# Reading a minibinder's interface with an Rsd/AlgQ anti-sigma factor

The surface this binder covers is largely helical, with aromatic and aliphatic side chains flanked by acidic ones. It belongs to an Rsd/AlgQ family anti-sigma factor and meets helices 1 and 3 of the 82-residue minibinder. All structures and binding effects here come from prediction, not from experiment.

Target: MVMLKKFKQTQDQWGGSSDVIDHWLETRQSLIVEYCKLAALQPCSKSNVIELPSPDELQHFCQHLVDYISEGHFKIYDMVMDKWKATGFVATDEINQTYAKIVLTTEPLLNFTDKYSDVSAEDELSDFDQDMSLIGEIIETRFAVEDHLIQLIADSLAMPPGA

Starting binder: SSSSSSGLSSEERERMLRRHQPDILSNAEDMSDDEVQALIRMLEAMGPNEQAQLIVRTLRQLLRLRRILRRNGKKNGKKKNR

Predicted complex (target, then binder):
């Protein structure tokens, strides 16, 4: 719910900027929808039924998460660099530090995909509730850092003369 | 007059890597896995350097992502049946 609201704000600001950004935002939106769907399967004491996602649902989410990570890991940075090569762009310390924060979110997300991408119906998913909650926090952090990075880069390009 | 010789300080190496990180990472996307691994070894040989370690971590994540994406392509394609 909160992720989709924040996503709409990002889409309003950056949608239509380029084919790369538009594809990246589409991947992010789909990932948010799948995350919320899987998180809603969390057990409820009232129902006494533990509804775990199927192996196919987990595999699809993990593949989608890897696709999103790959898009944000390099393609956004490449798109920015392609736009700014002719201007003599040099990454500032703040841009590099913000990119470092994105790099730090990648490993725990990929570790989640290693754990859940190829589960069988016989596997016990005893940690799933805790693991889903944790990666939700990491995913939200990554979205915020990615938005901040894009804003920093856009501000660097849009500096008017005399500003 | 020959201050351009080798022997860059640790701080100078870190500053150089920070300024060139976008080019390093952009070029790595076009490198083979073997070429990226060679780049990682060269960066690790520079000694203790936080910026080099960040770039190495990023390059290792690139290689890990490439492996996962190739595996995912095989799962989705299903060209080989048993």
């Amino acid at each position: 719910m909160v992720m989709l609201k924040k996503f709409k704000q990002t889409q309003d600001q950056w949608g239509g900027s380029s084919d790369v950004i538009d594809h990246w935002l589409e991947t992010r939106q789909s990932l948010i929808v799948e995350y919320c769907k899987l998180a809603a399967l969390q057990p409820c004491s009232k129902s006494n039924v533990i509804e775990l996602p199927s192996p196919d649902e987990l595999q699809h989410f993990c593949q989608h998460l890897v696709d999103y990570i790959s898009e944000g890991h390099f393609k956004i940075y490449d798109m920015v660099m392609d736009k700014w090569k002719a201007t003599g762009f040099v990454a500032t310390d703040e841009i590099n530090q913000t990119y470092a924060k994105i790099v730090l979110t990648t490993e725990p997300l990929l570790n989640f995909t290693d754990k859940y991408s190829d589960v069988s119906a016989e596997d016990e998913l005893s940690d799933f509730d805790q693991d889903m909650s944790l990666i939700g926090e990491i995913i939200e952090t990554r979205f915020a850092v990615e938005d901040h990075l894009i804003q920093l880069i856009a501000d660097s390009l849009a500096m008017p003369p005399g500003a | 007059s020959s201050s351009s010789s080798s022997g860059l300080s640790s701080e100078e190496r870190e500053r150089m890597l920070r300024r060139h990180q976008p080019d390093i990472l952009s070029n790595a996307e076009d490198m083979s896995d073997d070429e990226v691994q060679a780049l990682i070894r060269m960066l690790e040989a520079m000694g203790p350097n936080e910026q080099a370690q960040l770039i190495v971590r990023t390059l290792r994540q690139l290689l890990r992502l490439r492996r996962i994406l190739r595996r995912n392509g095989k799962k989705n394609g299903k060209k080989k049946n048993r």

Each candidate mutates the incumbent, the best binder so far. Mutated residues are always the binder's, and their contact partners are the target's.

## 1. R18D and R64F

In helix 1, R18 forms a salt bridge with target D93. In helix 3, R64 bridges to D114 and hydrogen-bonds to N111 and the L110 backbone. Replacing both is expected to reduce affinity sharply. No reliable pose emerges, plausibly because both charge pairs disappear and one becomes repulsive.

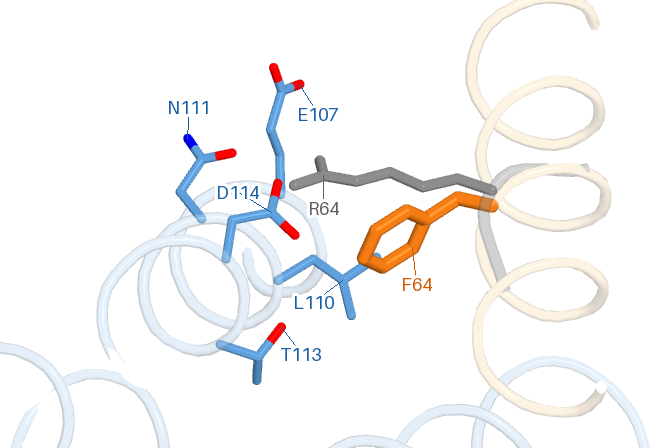
R64F overlaid on the incumbent's pose near target L110, N111 and D114, with the old side chain gray, the new orange and target residues blue. Each close-up shows one of several predicted models, with close polar atoms joined by dashes; only those that persist from model to model count as bonds in the text.

## 2. R64V and I68W

R64 again gives up its polar network, while I68, one turn along, rests against target V66. The pair is predicted to be very harmful. The complex cannot be modelled confidently; valine cannot replace arginine's bonds, and tryptophan may be too bulky.

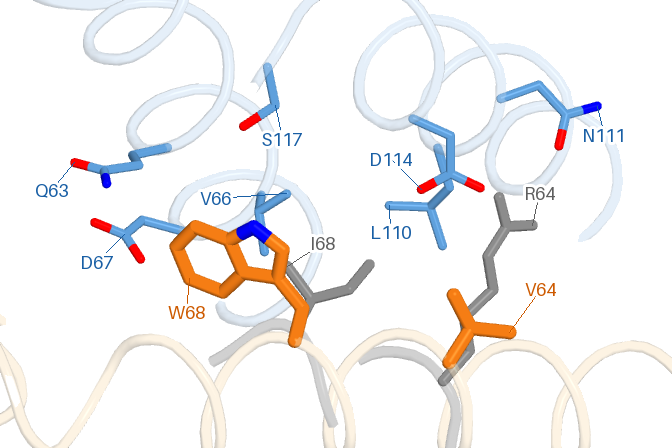
R64V and I68W overlaid on the incumbent's pose near target V66, L110 and D114.

## 3. R18H and L65E

R18 pairs with target D93, and L65 in helix 3 nestles among I69, S70 and L110. This candidate is predicted to weaken binding greatly. Its placement is uncertain, but burying a carboxylate in a mostly nonpolar patch is probably costly.

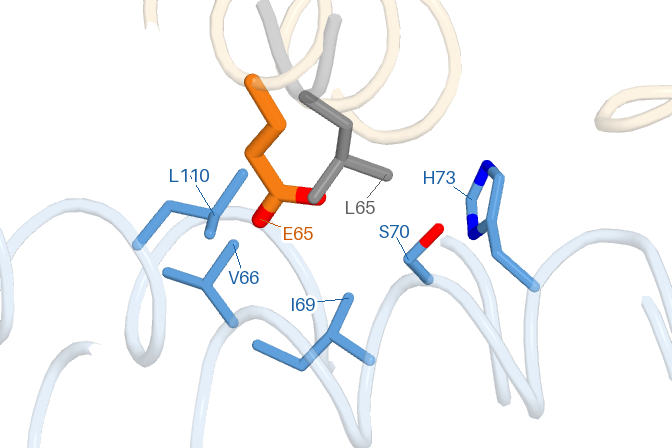
L65E overlaid on the incumbent's pose near target I69, S70 and L110.

## 4. R57M and L62Q

In helix 3, R57 lies against target V103 and L62 against F74. The mutations are predicted to be harmless, without displacing the incumbent. M57 touches V103 and L104, while Q62 still meets F74, suggesting that both sites accept varied chemistry.

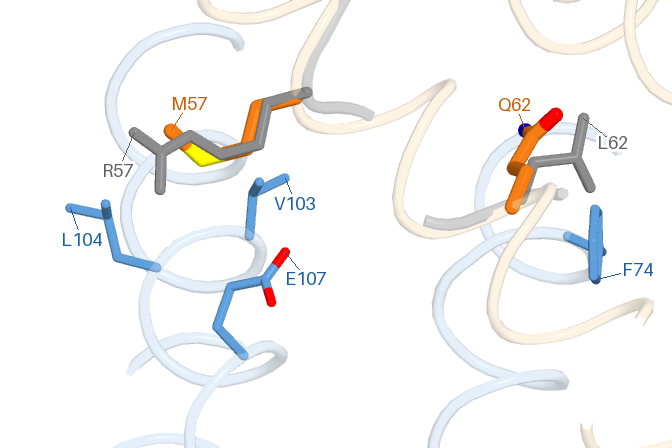
R57M and L62Q beside target F74, V103 and L104.

## 5. Q61K and R64L

Q61, in helix 3, hydrogen-bonds to target H73 and the V103 backbone and contacts T106; R64 holds L110, N111 and D114. A large loss of affinity is expected. No trustworthy pose results, perhaps because neighboring polar anchors are disrupted together.

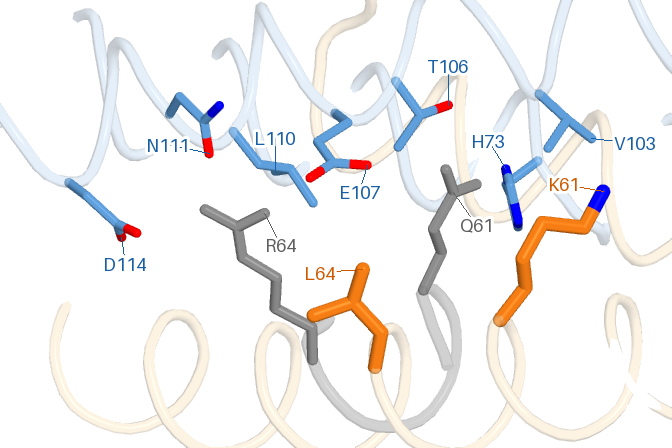
Q61K and R64L overlaid on the incumbent's pose near target H73, V103 and D114.

## 6. S26R and Q61N

S26 in helix 1 only grazes target D78, whereas Q61 bonds to H73 and V103. Together the changes are predicted to weaken binding. R26 forms salt bridges with D78 and D82, but N61 keeps only the T106 contact. The shorter amide's lost hydrogen bonds may outweigh the new charge pairs.

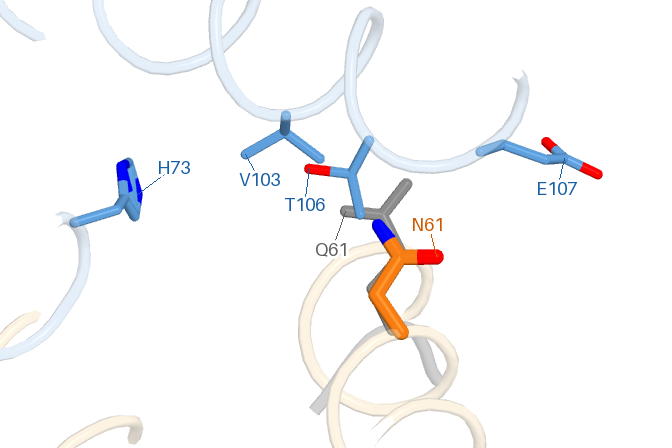
Q61N beside target H73, V103 and T106.

## 7. Q21K and D23I

In helix 1, Q21 brushes target Y77, N96 and Y99, and D23 skims M81. The candidate is expected to reduce affinity substantially. K21 stays loosely engaged, I23 meets M81 and W84, and binder P22 loses M81. These modest shifts do not explain so large an effect.

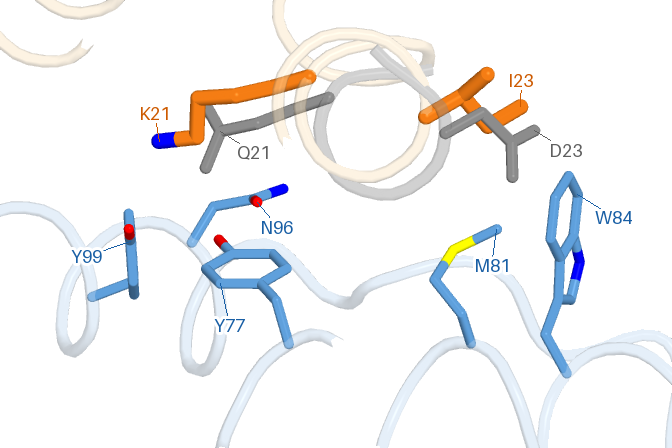
Q21K and D23I beside target M81, W84 and Y99.

## 8. R19Y and L25I

Also in helix 1, R19 hardly reaches target V90, while L25 leans on Y77 and Y99. Predicted binding is essentially unchanged, so the incumbent stays. Y19 settles against V90 and I25 adds F74, but extra contact apparently need not mean a better fit.

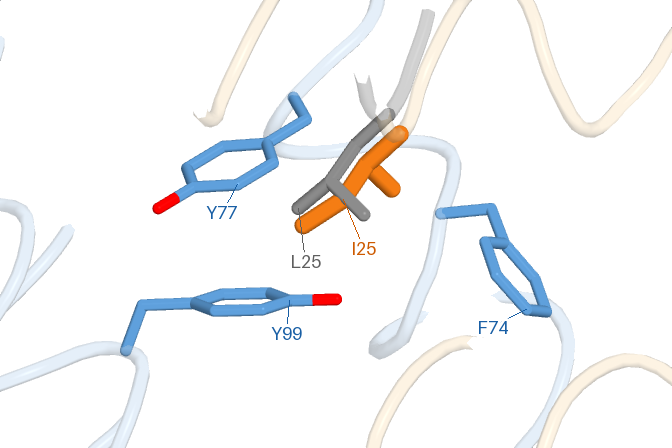
L25I beside target F74, Y77 and Y99.

## 9. Q21M and E29H

Q21 lies loosely by target Y99. E29, further along helix 1, touches F74 but sits near the like charge of D78. This pair is expected to enhance affinity and becomes the incumbent. M21 rests against Y99, while H29 contacts F74 and D78 and hydrogen-bonds to the H73 backbone. Better nonpolar packing, relief of repulsion, or both could be responsible.

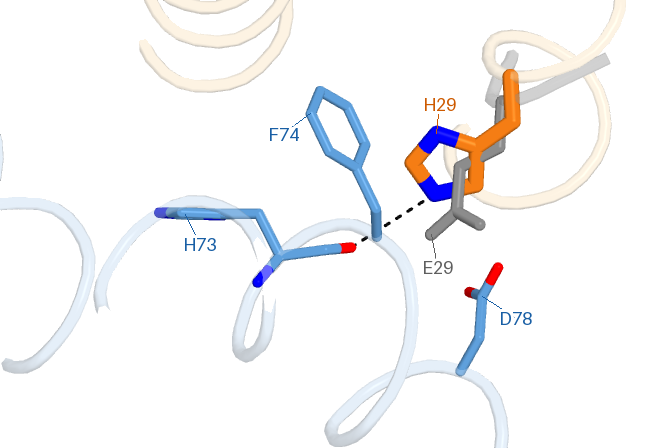
E29H beside target H73, F74 and D78.

## 10. L54I and N72Q

In helix 3, L54 covers target A100 and V103, and N72 meets Q63. These conservative mutations are predicted to be harmful. I54 loses V103 and Q72 scarcely reaches Q63, suggesting that branching and length matter even when chemistry is preserved.

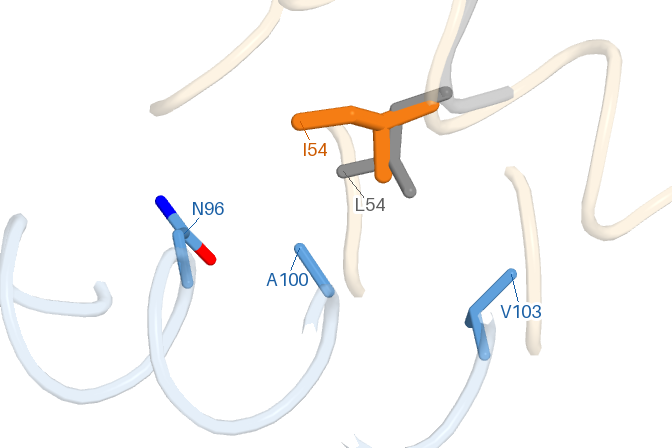
L54I beside target N96, A100 and V103.

## 11. R18F and R19F

R18 contacts target N96 and pairs with D93; R19 now lies against V90. Weaker binding is predicted. F18 touches T92, D93 and N96, and F19 retains V90. Aromatic contact probably cannot make up for the missing salt bridge.

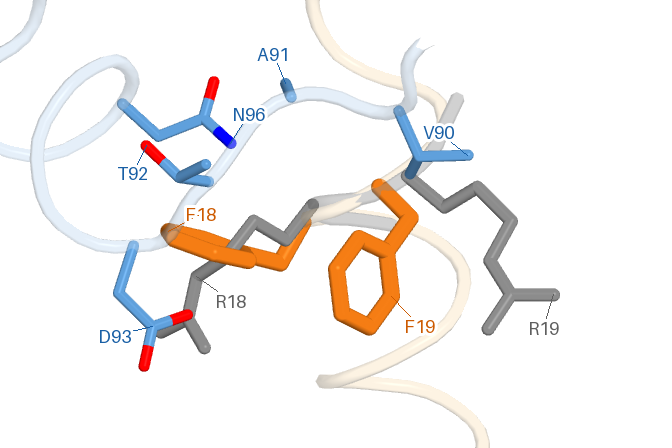
R18F and R19F beside target V90, T92, D93 and N96.

## 12. R18H and S26K

R18 again surrenders its pairing with target D93, while S26 sits at the fringe of D78. The combination is expected to reduce affinity. H18 hydrogen-bonds to D93 and N96, likely a poorer substitute for a full charge, and K26 makes only glancing contact with D78 and M81.

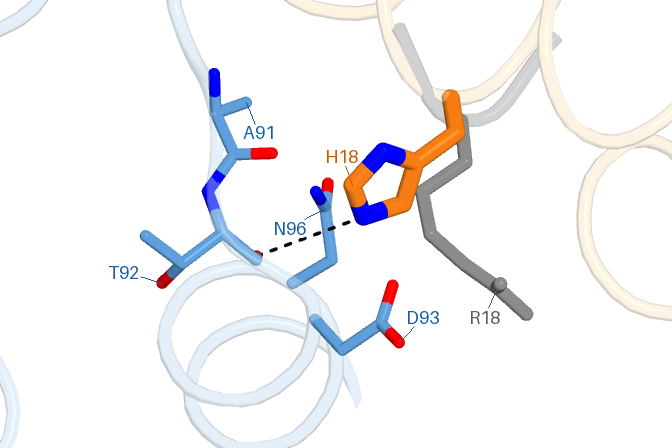
R18H beside target D93 and N96.

## 13. P22A and L65I

P22 in helix 1 touches target M81, and L65 now spans I69, H73, F74 and L110. The prediction is that these changes are harmful. A22 keeps M81, but I65 retains only L110, so isoleucine may fill this hollow less well than leucine.

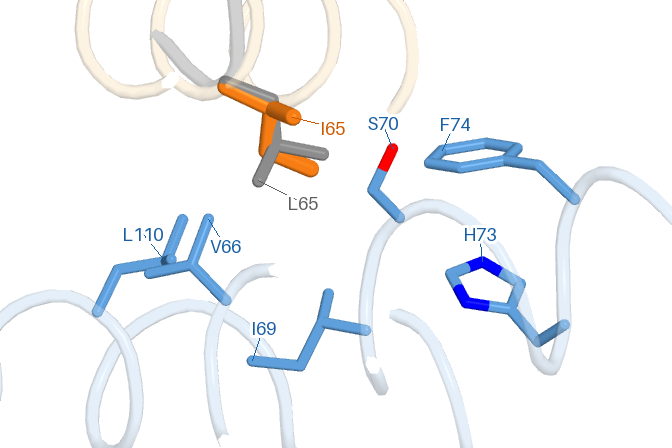
L65I beside target I69, H73, F74 and L110.

## 14. S26R and L62Q

S26 still makes little contact with target D78, and L62 lies against F74. This candidate is predicted to strengthen binding and takes over as incumbent. R26 runs along D78 and forms a salt bridge with D82, Q62 keeps F74, and binder R71 newly pairs with D114. Arginine's reach into the acidic patch, this time with Q61 intact, is a plausible explanation, though neither mutation is tested alone.

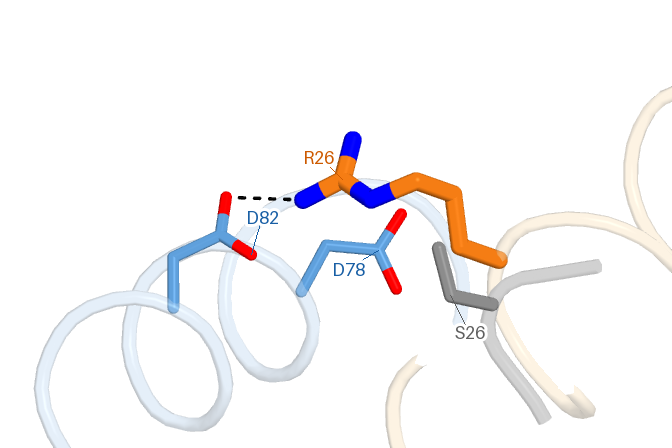
S26R beside target D78 and D82.

## 15. Q61K and R82L

Q61 bonds to the target's V103 backbone and touches T106; R82, at the binder's tail, has no lasting partner. Affinity is expected to fall steeply. No dependable pose is found. Suspicion falls on Q61K, since every candidate altering that glutamine fares poorly, but the tail mutation could contribute.

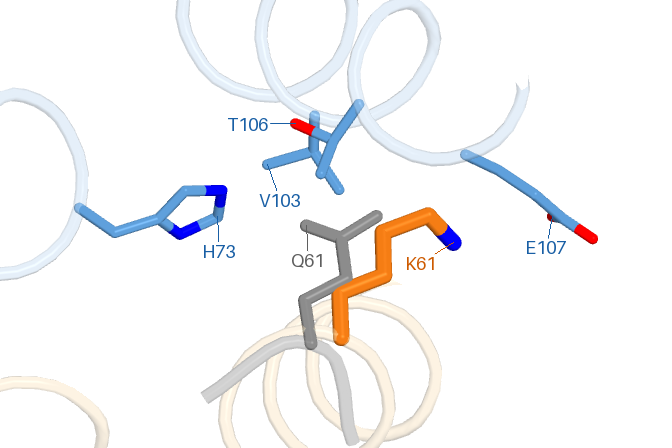
Q61K overlaid on the incumbent's pose near target H73, V103 and T106.

## What this target wants from a binder

The best design is candidate 14, carrying Q21M, S26R, E29H and L62Q. Its interface is modelled confidently, and it is predicted to bind far more strongly than the starting binder.

Final binder: SSSSSSGLSSEERERMLRRHMPDILRNAHDMSDDEVQALIRMLEAMGPNEQAQLIVRTLRQQLRLRRILRRNGKKNGKKKNR

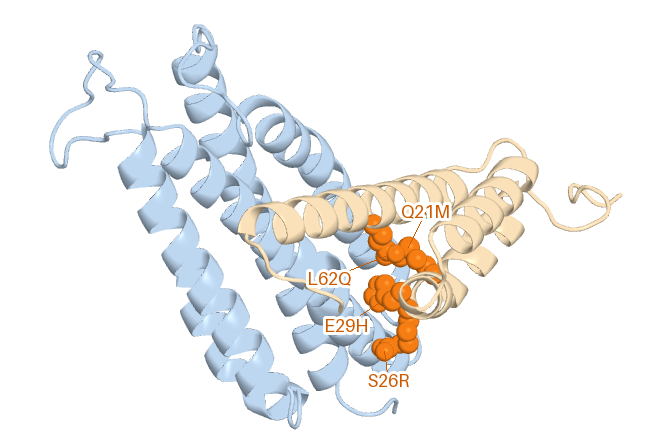
The final complex, with the target pale blue, the binder pale orange and side chains that differ from the start as orange spheres.

Because mutations come in pairs, individual preferences are inferred. The predictions favor arginines at binder positions 18, 26 and 64, facing target D93, D82 and D114, and glutamine at 61, long enough to reach the V103 backbone. Between these polar anchors, they favor leucine at 54 against A100 and V103, leucine at 65 against I69, F74 and L110, methionine at 21 against Y99, and histidine at 29 beside F74 and D78. Binder positions 19, 25, 57 and 62 appear more forgiving.

The predictions argue against acids at binder positions 18, 29 and 65, lysine at 21, lysine or asparagine at 61, nonpolar replacements for R64, and isoleucine at 54 or 65.